Target, a BetI-type transcriptional repressor C-terminal domain-containing protein: MLPLRPDARATSRMNAAYVLEAMHDPTLQRQVGIGLREGRAMVGRLIRQALEDGHMPADRDPDIETDLILALTGFATLIELDVVEPQAALAAIDQHLDRLFRPAA

Starting nanobody, numbered sequentially along the chain: QVQLVESGGGLVQPGGSLRLSCAASRSIFDFIVTGWYRQAPGKERESVASHLEGRPIAYADSVKGRFTISRDNAKNTVYLQMNSLKPEDTAVYYCTTFNLLGFQFSWGQGTQVTVSS

The predicted pose of the binder on its target:
Amino acid sequence: MLPLRPDARATSRMNAAYVLEAMHDPTLQRQVGIGLREGRAMVGRLIRQALEDGHMPADRDPDIETDLILALTGFATLIELDVVEPQAALAAIDQHLDRLFRPAA
Amino acid sequence: QVQLVESGGGLVQPGGSLRLSCAASRSIFDFIVTGWYRQAPGKERESVASHLEGRPIAYADSVKGRFTISRDNAKNTVYLQMNSLKPEDTAVYYCTTFNLLGFQFSWGQGTQVTVSS
């Protein structure tokens, strides 16, 4: 498990401010949406491949699992507001991903 | 902002190999989905490979068994090893990233791969 690097904290704060600003600027809101849709597509391909390869229980819904991973981006706001320490957010993400994906047999 | 620079493209004969590199301008590999896309002339962009650190890898069916994505976190670099190249692999290859902590989707400038006799 890699520790949180110093620039990751600054990056999280900048990204949380960017999303909050986008809620009030229609042009920025559209740009953020495009990036998130591309990210969702990347994550979705990984999830579907993991299901095909037997790296997840076969009864998992790939759209739900994809969106649960996207929800992890919400840690940026929690870090910015000092609700969650950056290293605690990293630990939570690591644990979730380890539970979700099984090693190949 | 993260800058991505691809390199390693070129002209190669069918059956040959190339290794593409994607260097990031800063550390981006904490909780980052990385990938490679390609676009051939007159065609839409397609995903080639995607990787979440320490987790499963996704490949397009057309490249499975021939291409391998990998990363070197110490160098902030993602690689695409391309073996058994075919003329159909001719395209501009783009490195991409999606930062789970930052909502940021980034693209590099691309590197040309040409597979031709």

The site was mostly helical. Hydrophobic target residues, including L36, M42, L46, I69, L70, I93, L97 and F101, lay alongside the charged E38, R45, D94 and D98. The binder engaged it with all three CDRs and part of its framework. All structures and outcomes here were model predictions, and experiments might show otherwise.

Each step mutated the binder's parent sequence, meaning the best design up to that point. Only improvements were carried forward.

Step 1. F31E was predicted to be neutral for binding. In CDR1, F31 had rested against target L90, I93 and D94, whereas glutamate found no lasting partner. New contacts from binder L52 to target F101 and from binder L101 to target L90 may have compensated.

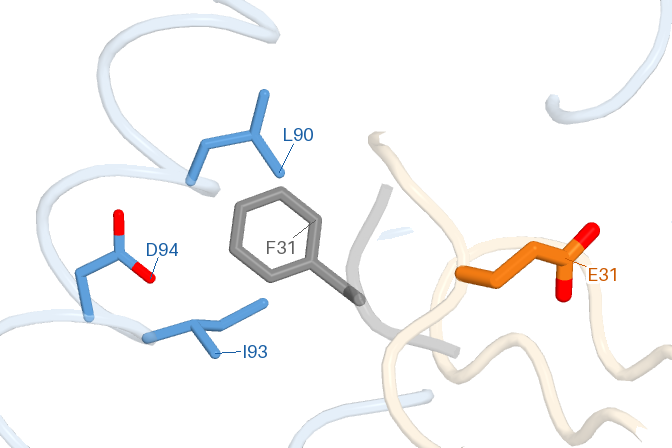
F31E beside target L90, I93 and D94, with the old side chain gray, the new one orange and target residues blue. Here and below, any dashes link polar atoms that lie close in one sampled model; the text goes by what most predictions agree on, which may be fewer bonds.

Step 2. For G35V, the computed verdict was a severely impaired binder. This CDR1 glycine had only grazed target M42, and the valine variant could not be placed reliably. The position may have lacked room for a branched side chain.

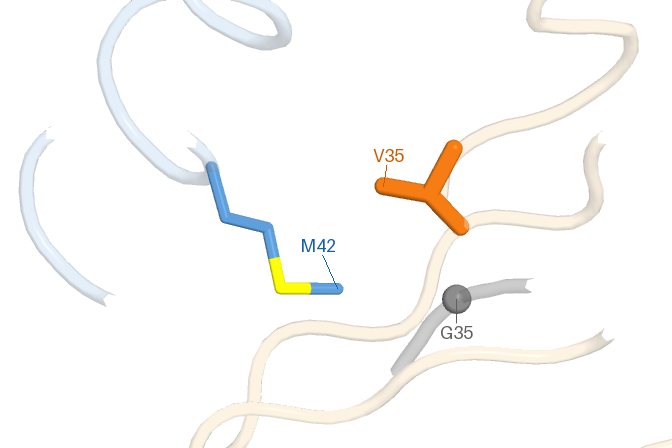
G35V near target M42.

Step 3. Next to the parent sequence, A58Q was predicted to bind about equally well. The CDR2 glutamine kept alanine's contacts with target L46 and Q49 and reached A50, hydrogen bonding to its backbone. Binder S47 lost target R45 and binder P56 lost target A50, perhaps cancelling the gain.

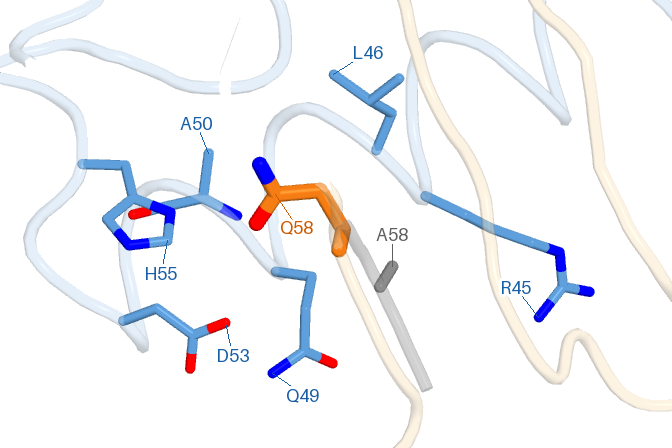
A58Q among target L46, Q49 and A50.

Step 4. With F31L+L52G+F103L, modelled affinity held steady. L31 retained only target I93, and G52 in CDR2 gave up target L97. In CDR3, leucine met the same target residues as F103 had: V19, L36 and T73. Smaller side chains appeared tolerable at all three positions.

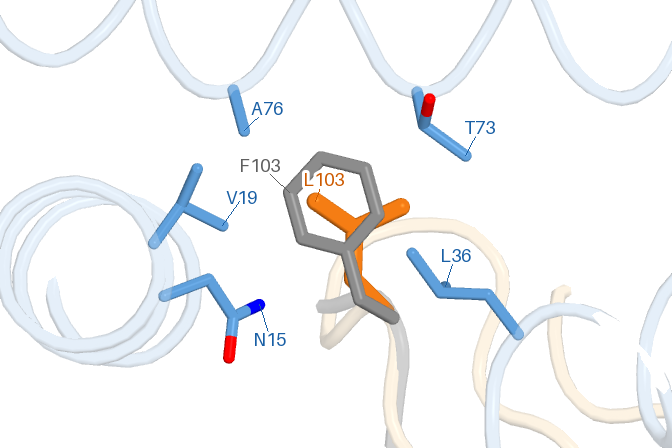
F103L with target V19, L36 and T73.

Step 5. With F31L+G35Q+T96M made, binding was expected to be poorer. M96 in CDR3 pressed more closely on target M42 than threonine had, while Q35 made only slight contact. The pose shifted, moving binder residue 31 onto target L72 and breaking the hydrogen bonds from framework Y37 and S47 to target R45. Added bulk near target M42 was a plausible cause.

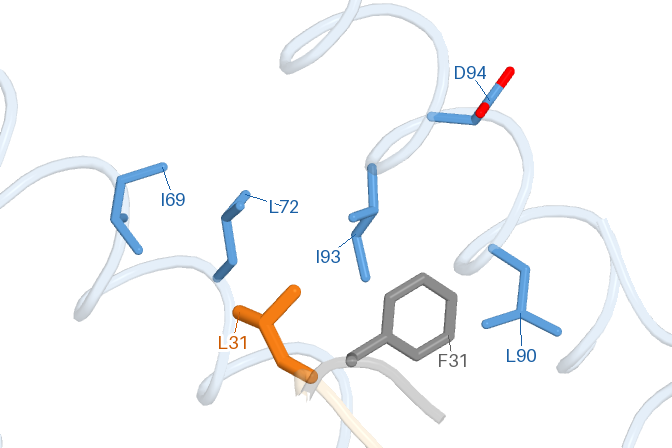
F31L with target L72, L90, I93 and D94.

Step 6. Against the parent sequence, L52V+F98V+L101A lost on predicted binding, and no dependable pose emerged. Binder L52 had touched target L97, and binder L101 had made only glancing contacts. F98 in CDR3 had covered target L36, G39, V43 and L70. Valine probably could not span that hydrophobic patch, although its effect was not isolated.

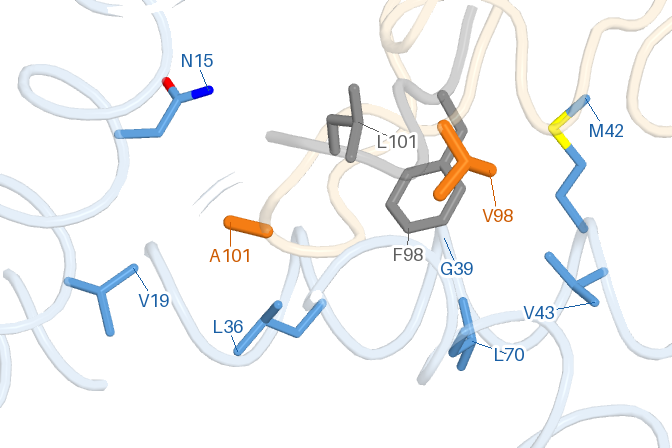
F98V and L101A with target N15, L36, V43 and L70.

Step 7. G35Y+R55D+T96K was modelled as strongly unfavorable for binding, with the binder's placement uncertain. R55 in CDR2 had formed salt bridges with target D94 and D98, which would likely repel aspartate. The other two mutations added large side chains where the parent sat near target M42, so crowding may also have contributed.

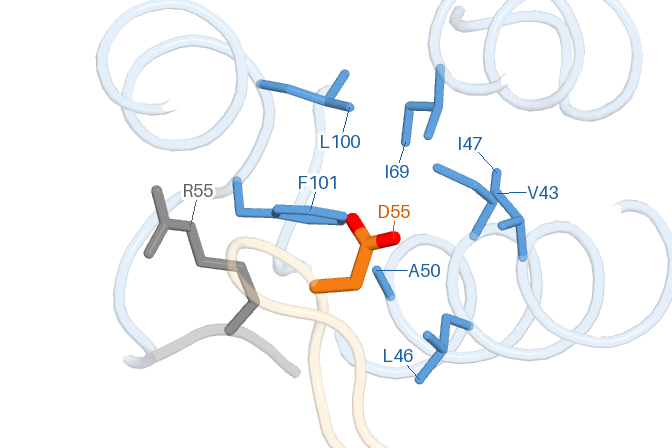
R55D laid onto the parent's pose, with target L46, A50 and F101.

Step 8. The computed verdict on I57T was an improved binder, and it became the parent sequence. Both side chains at this CDR2 position only brushed target L46 and Q49. Binder P56 lost target A50, and binder G102 lost a backbone hydrogen bond to target N15. The contacts did not explain the gain.

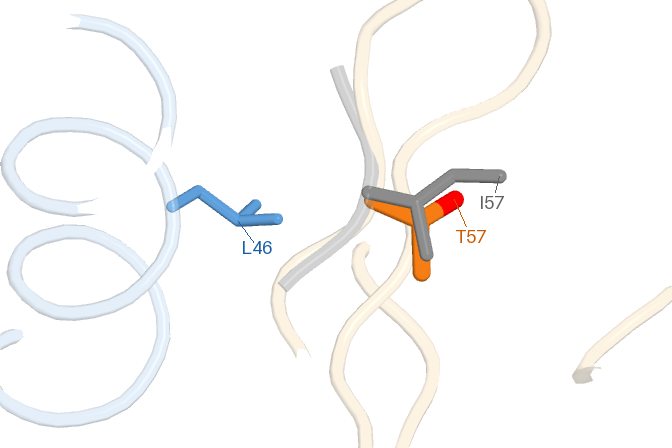
I57T near target L46.

Step 9. Compared with the parent sequence, S27I+F29Y+T34S was predicted to bind about as well. In CDR1, I27 settled against target R5, where serine had skimmed target D7. Positions 29 and 34 remained marginal to the interface. A salt bridge from framework R45 to target E38 also appeared, without net benefit.

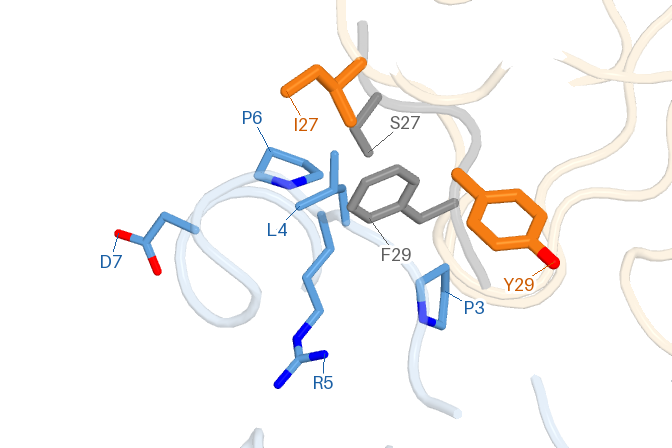
F29Y and S27I beside target residues P3 to D7.

Step 10. Through F31Y+R55Y+F103G, predicted affinity rose, and all three mutations were kept. Y31 held target L90, I93 and D94, released L97 and added a hydrogen bond to D94. Y55 traded arginine's salt bridges for a hydrogen bond to target D98 while staying against L97 and F101. G103 largely surrendered target V19, L36 and T73. Tyrosine offers both a ring and a hydroxyl, which plausibly suited this hydrophobic yet acidic surface, but no single mutation could be credited.

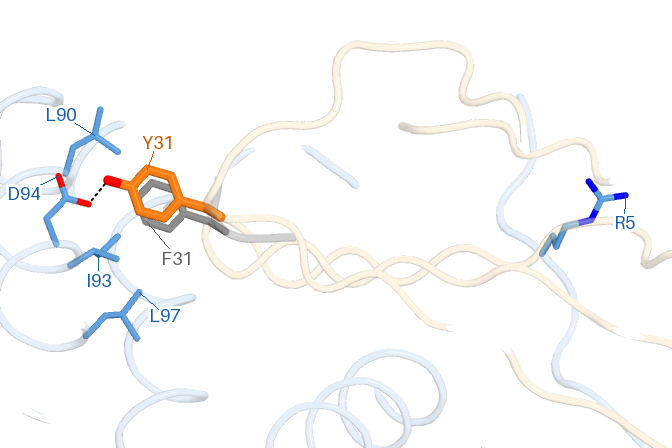
F31Y with target L90, I93, D94 and L97.

Step 11. After F98S+L100S+F105N, binding was expected to be far poorer, and the complex could not be modelled with confidence. In CDR3, F98 had covered the patch around target L36 and L70, L100 had met target I69, and F105 had lain across target G35, E38 and M42. Small polar replacements probably stripped out the interface's hydrophobic core.

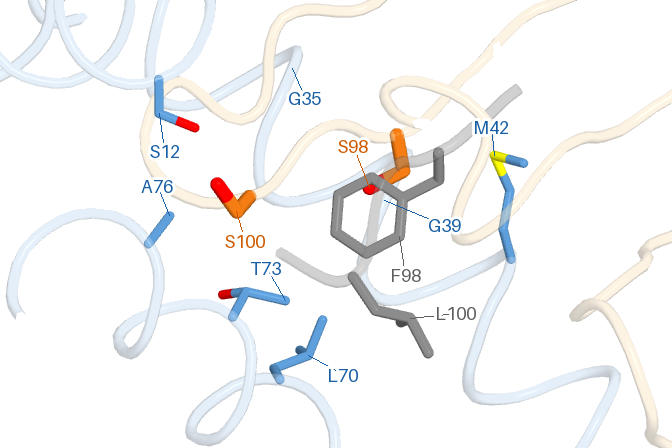
F98S and L100S with target G39, M42, L70 and T73.

Step 12. G35K lost to the parent sequence on modelled binding. Glycine had been near target M42, but lysine formed salt bridges with target D94 and D98 and touched L97 in a different pose. Those attractive pairs apparently did not repay the loss of the original arrangement.

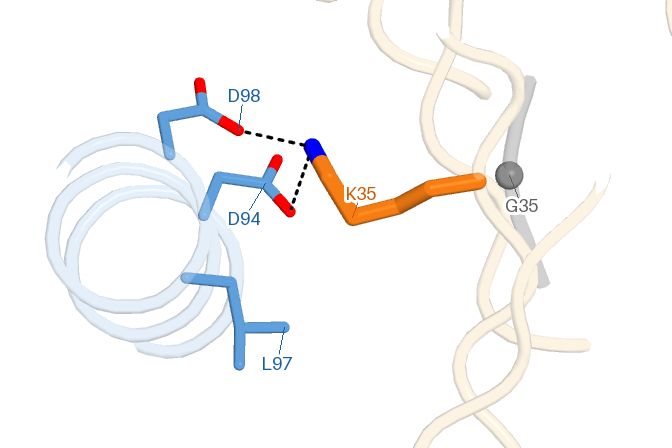
G35K with target D94, L97 and D98, the parent binder laid onto the new pose.

Step 13. F98G+L101F+F105Y was predicted to be highly unfavorable for binding. Binder residue 101 moved from target F75 to L72, T73 and I93, while Y105 kept target M42 and exchanged G35 and E38 for G39. G98 retained none of phenylalanine's stable contacts. The vacated patch was the likeliest cause, consistent with the earlier combinations that removed this ring.

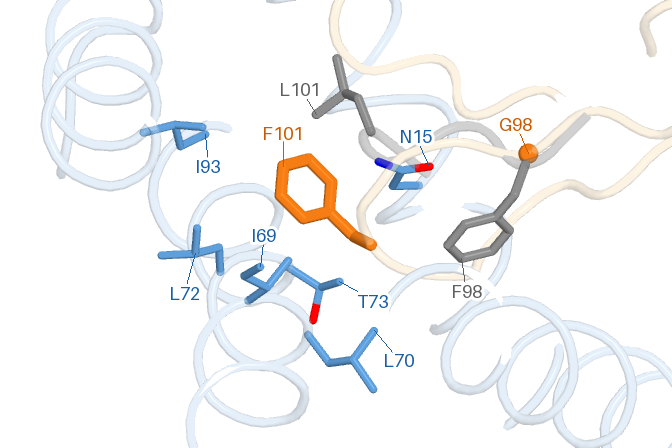
L101F and F98G with target L70, L72, T73 and I93, the parent binder laid onto the new pose.

Step 14. For L100M+G103Y+F105L, the modelled verdict was a greatly impaired binder. Y103 gained packing with target L36 and T73 and a hydrogen bond to T73. However, M100 loosened from target I69 and lost the backbone hydrogen bond with T73, and binder L105 and T96 both lost target M42. These losses seemed to outweigh refilling position 103.

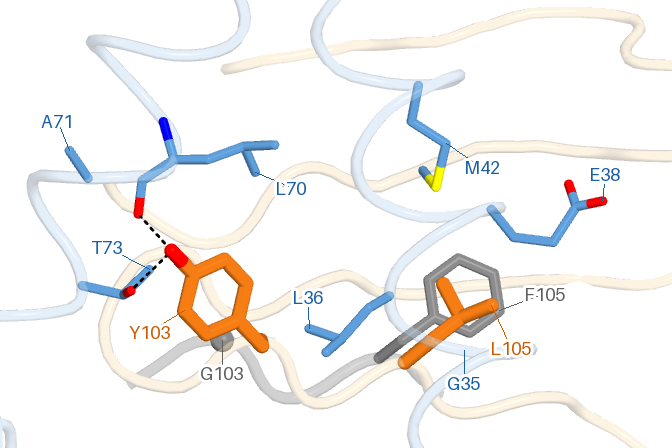
F105L and G103Y with target L36, E38, M42 and T73.

Step 15. Next to the parent sequence, P56A was predicted to bind better, and it was carried forward. The CDR2 proline had touched target H55, whereas alanine nestled against target L46 and F101. Binder Y37 gained a hydrogen bond to target E38, and binder Y55 added packing with target D98, although binder T96 lost target M42. Removing proline's constraint may have let the loop seat more closely.

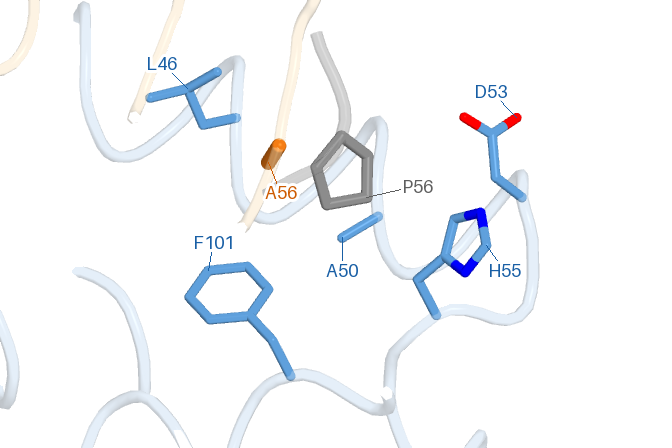
P56A among target L46, H55 and F101.

Step 16. With Y31F+G35L+T57D, computed affinity fell. F31 regained target L97 but lacked the hydroxyl that had bonded to D94. L35 leaned on target M42, and D57 stayed peripheral. Hydrogen bonds from binder Y37 to target E38 and binder Y55 to target D98 also disappeared. Extra hydrophobic contact apparently did not make up for the polar losses.

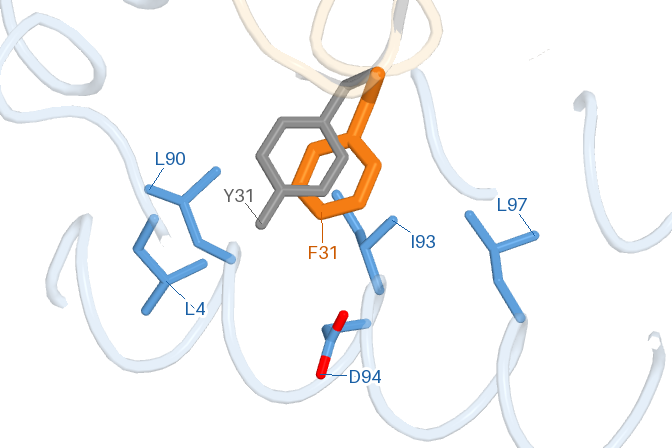
Y31F with target L90, I93, D94 and L97.

Step 17. With A56F+T57Q+L101S made, poorer binding was expected. F56 added target A50 to alanine's contacts, and Q57 remained at the margin. S101 kept the backbone hydrogen bond with target A76 but lost leucine's contact with target S12. Binder Y37 also lost its bond to target E38. Either loss could have mattered.

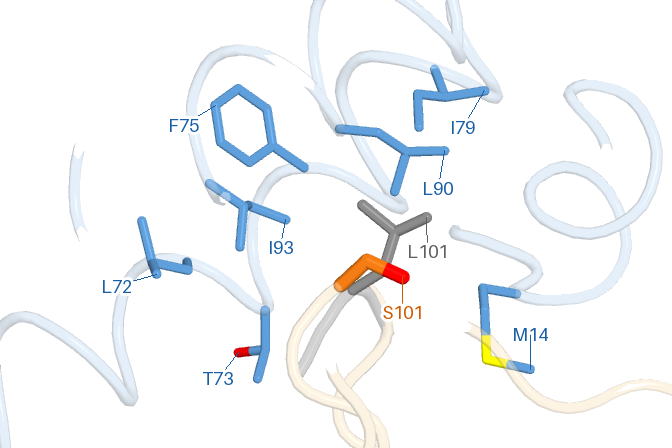
L101S with target F75, I79, L90 and I93.

Step 18. Against the parent sequence, L100S+L101F+G102T lost on predicted binding. Binder F101 reached target I79, L90 and I93, and T102 drew closer to target N15 than glycine had. S100, however, slipped from target I69, and the backbone hydrogen bonds with target T73 and A76 both vanished. The placement of the CDR3 backbone may have counted for more than added side-chain contact.

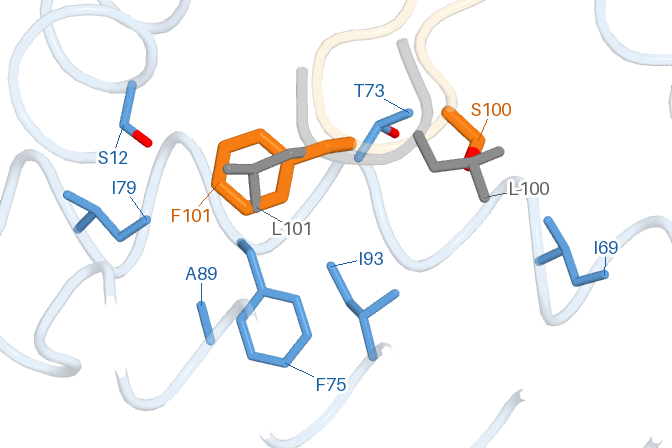
L101F and L100S with target I69, T73, I79 and I93.

Step 19. L100F was computed to be unfavorable for binding. Phenylalanine preserved leucine's contact with target I69 and its backbone bond with T73, and added target L72 and L97. Binder D30 gained a salt bridge to target R5, while binder Y37 lost its bond to target E38. The contacts did not clearly explain the decline, though the ring may have fitted less comfortably.

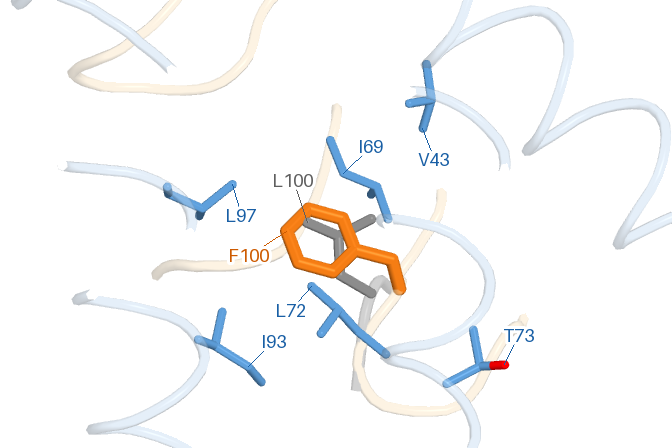
L100F with target I69, L72, T73 and L97.

The best design overall came from step 15 and carried F31Y+R55Y+P56A+I57T+F103G. It was predicted to bind far better than the start, with a confidently modelled interface.

Final sequence: QVQLVESGGGLVQPGGSLRLSCAASRSIFDYIVTGWYRQAPGKERESVASHLEGYATAYADSVKGRFTISRDNAKNTVYLQMNSLKPEDTAVYYCTTFNLLGGQFSWGQGTQVTVSS

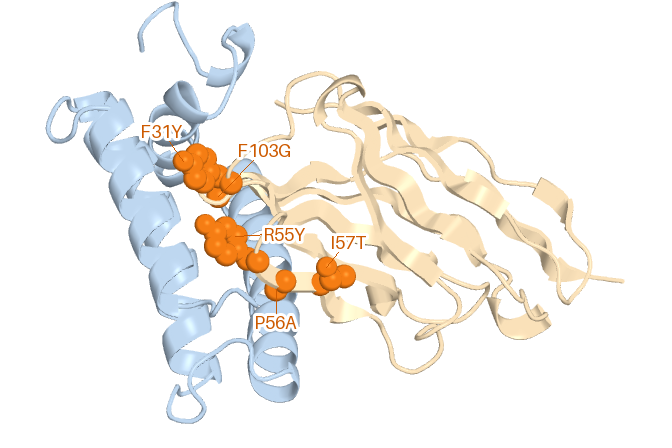
The final complex, with the target pale blue, the binder pale orange and side chains that differ from the start as orange spheres.

The predictions favored a hydrophobic CDR3, with F98 over target L36, G39, V43 and L70, and F105 across target G35, E38 and M42. They favored leucines at binder positions 100 and 101, with backbone hydrogen bonds to target T73 and A76. Position 103 did not need a ring. Along target L90 to F101, the preferred design paired hydrophobic packing with hydrogen bonds, from binder Y31 to target D94 and binder Y55 to target D98. Alanine at 56 and threonine at 57 each improved predicted binding alone, while framework Y37 and S47 supplied hydrogen bonds at the charged edge formed by target E38 and R45.

The predictions disfavored every variant that enlarged binder G35, shrank F98 or replaced L100, although the evidence on F98 came entirely from combined mutations. They also argued against adding bulk or charge for new contacts at the expense of the existing pose and its hydrogen bonds.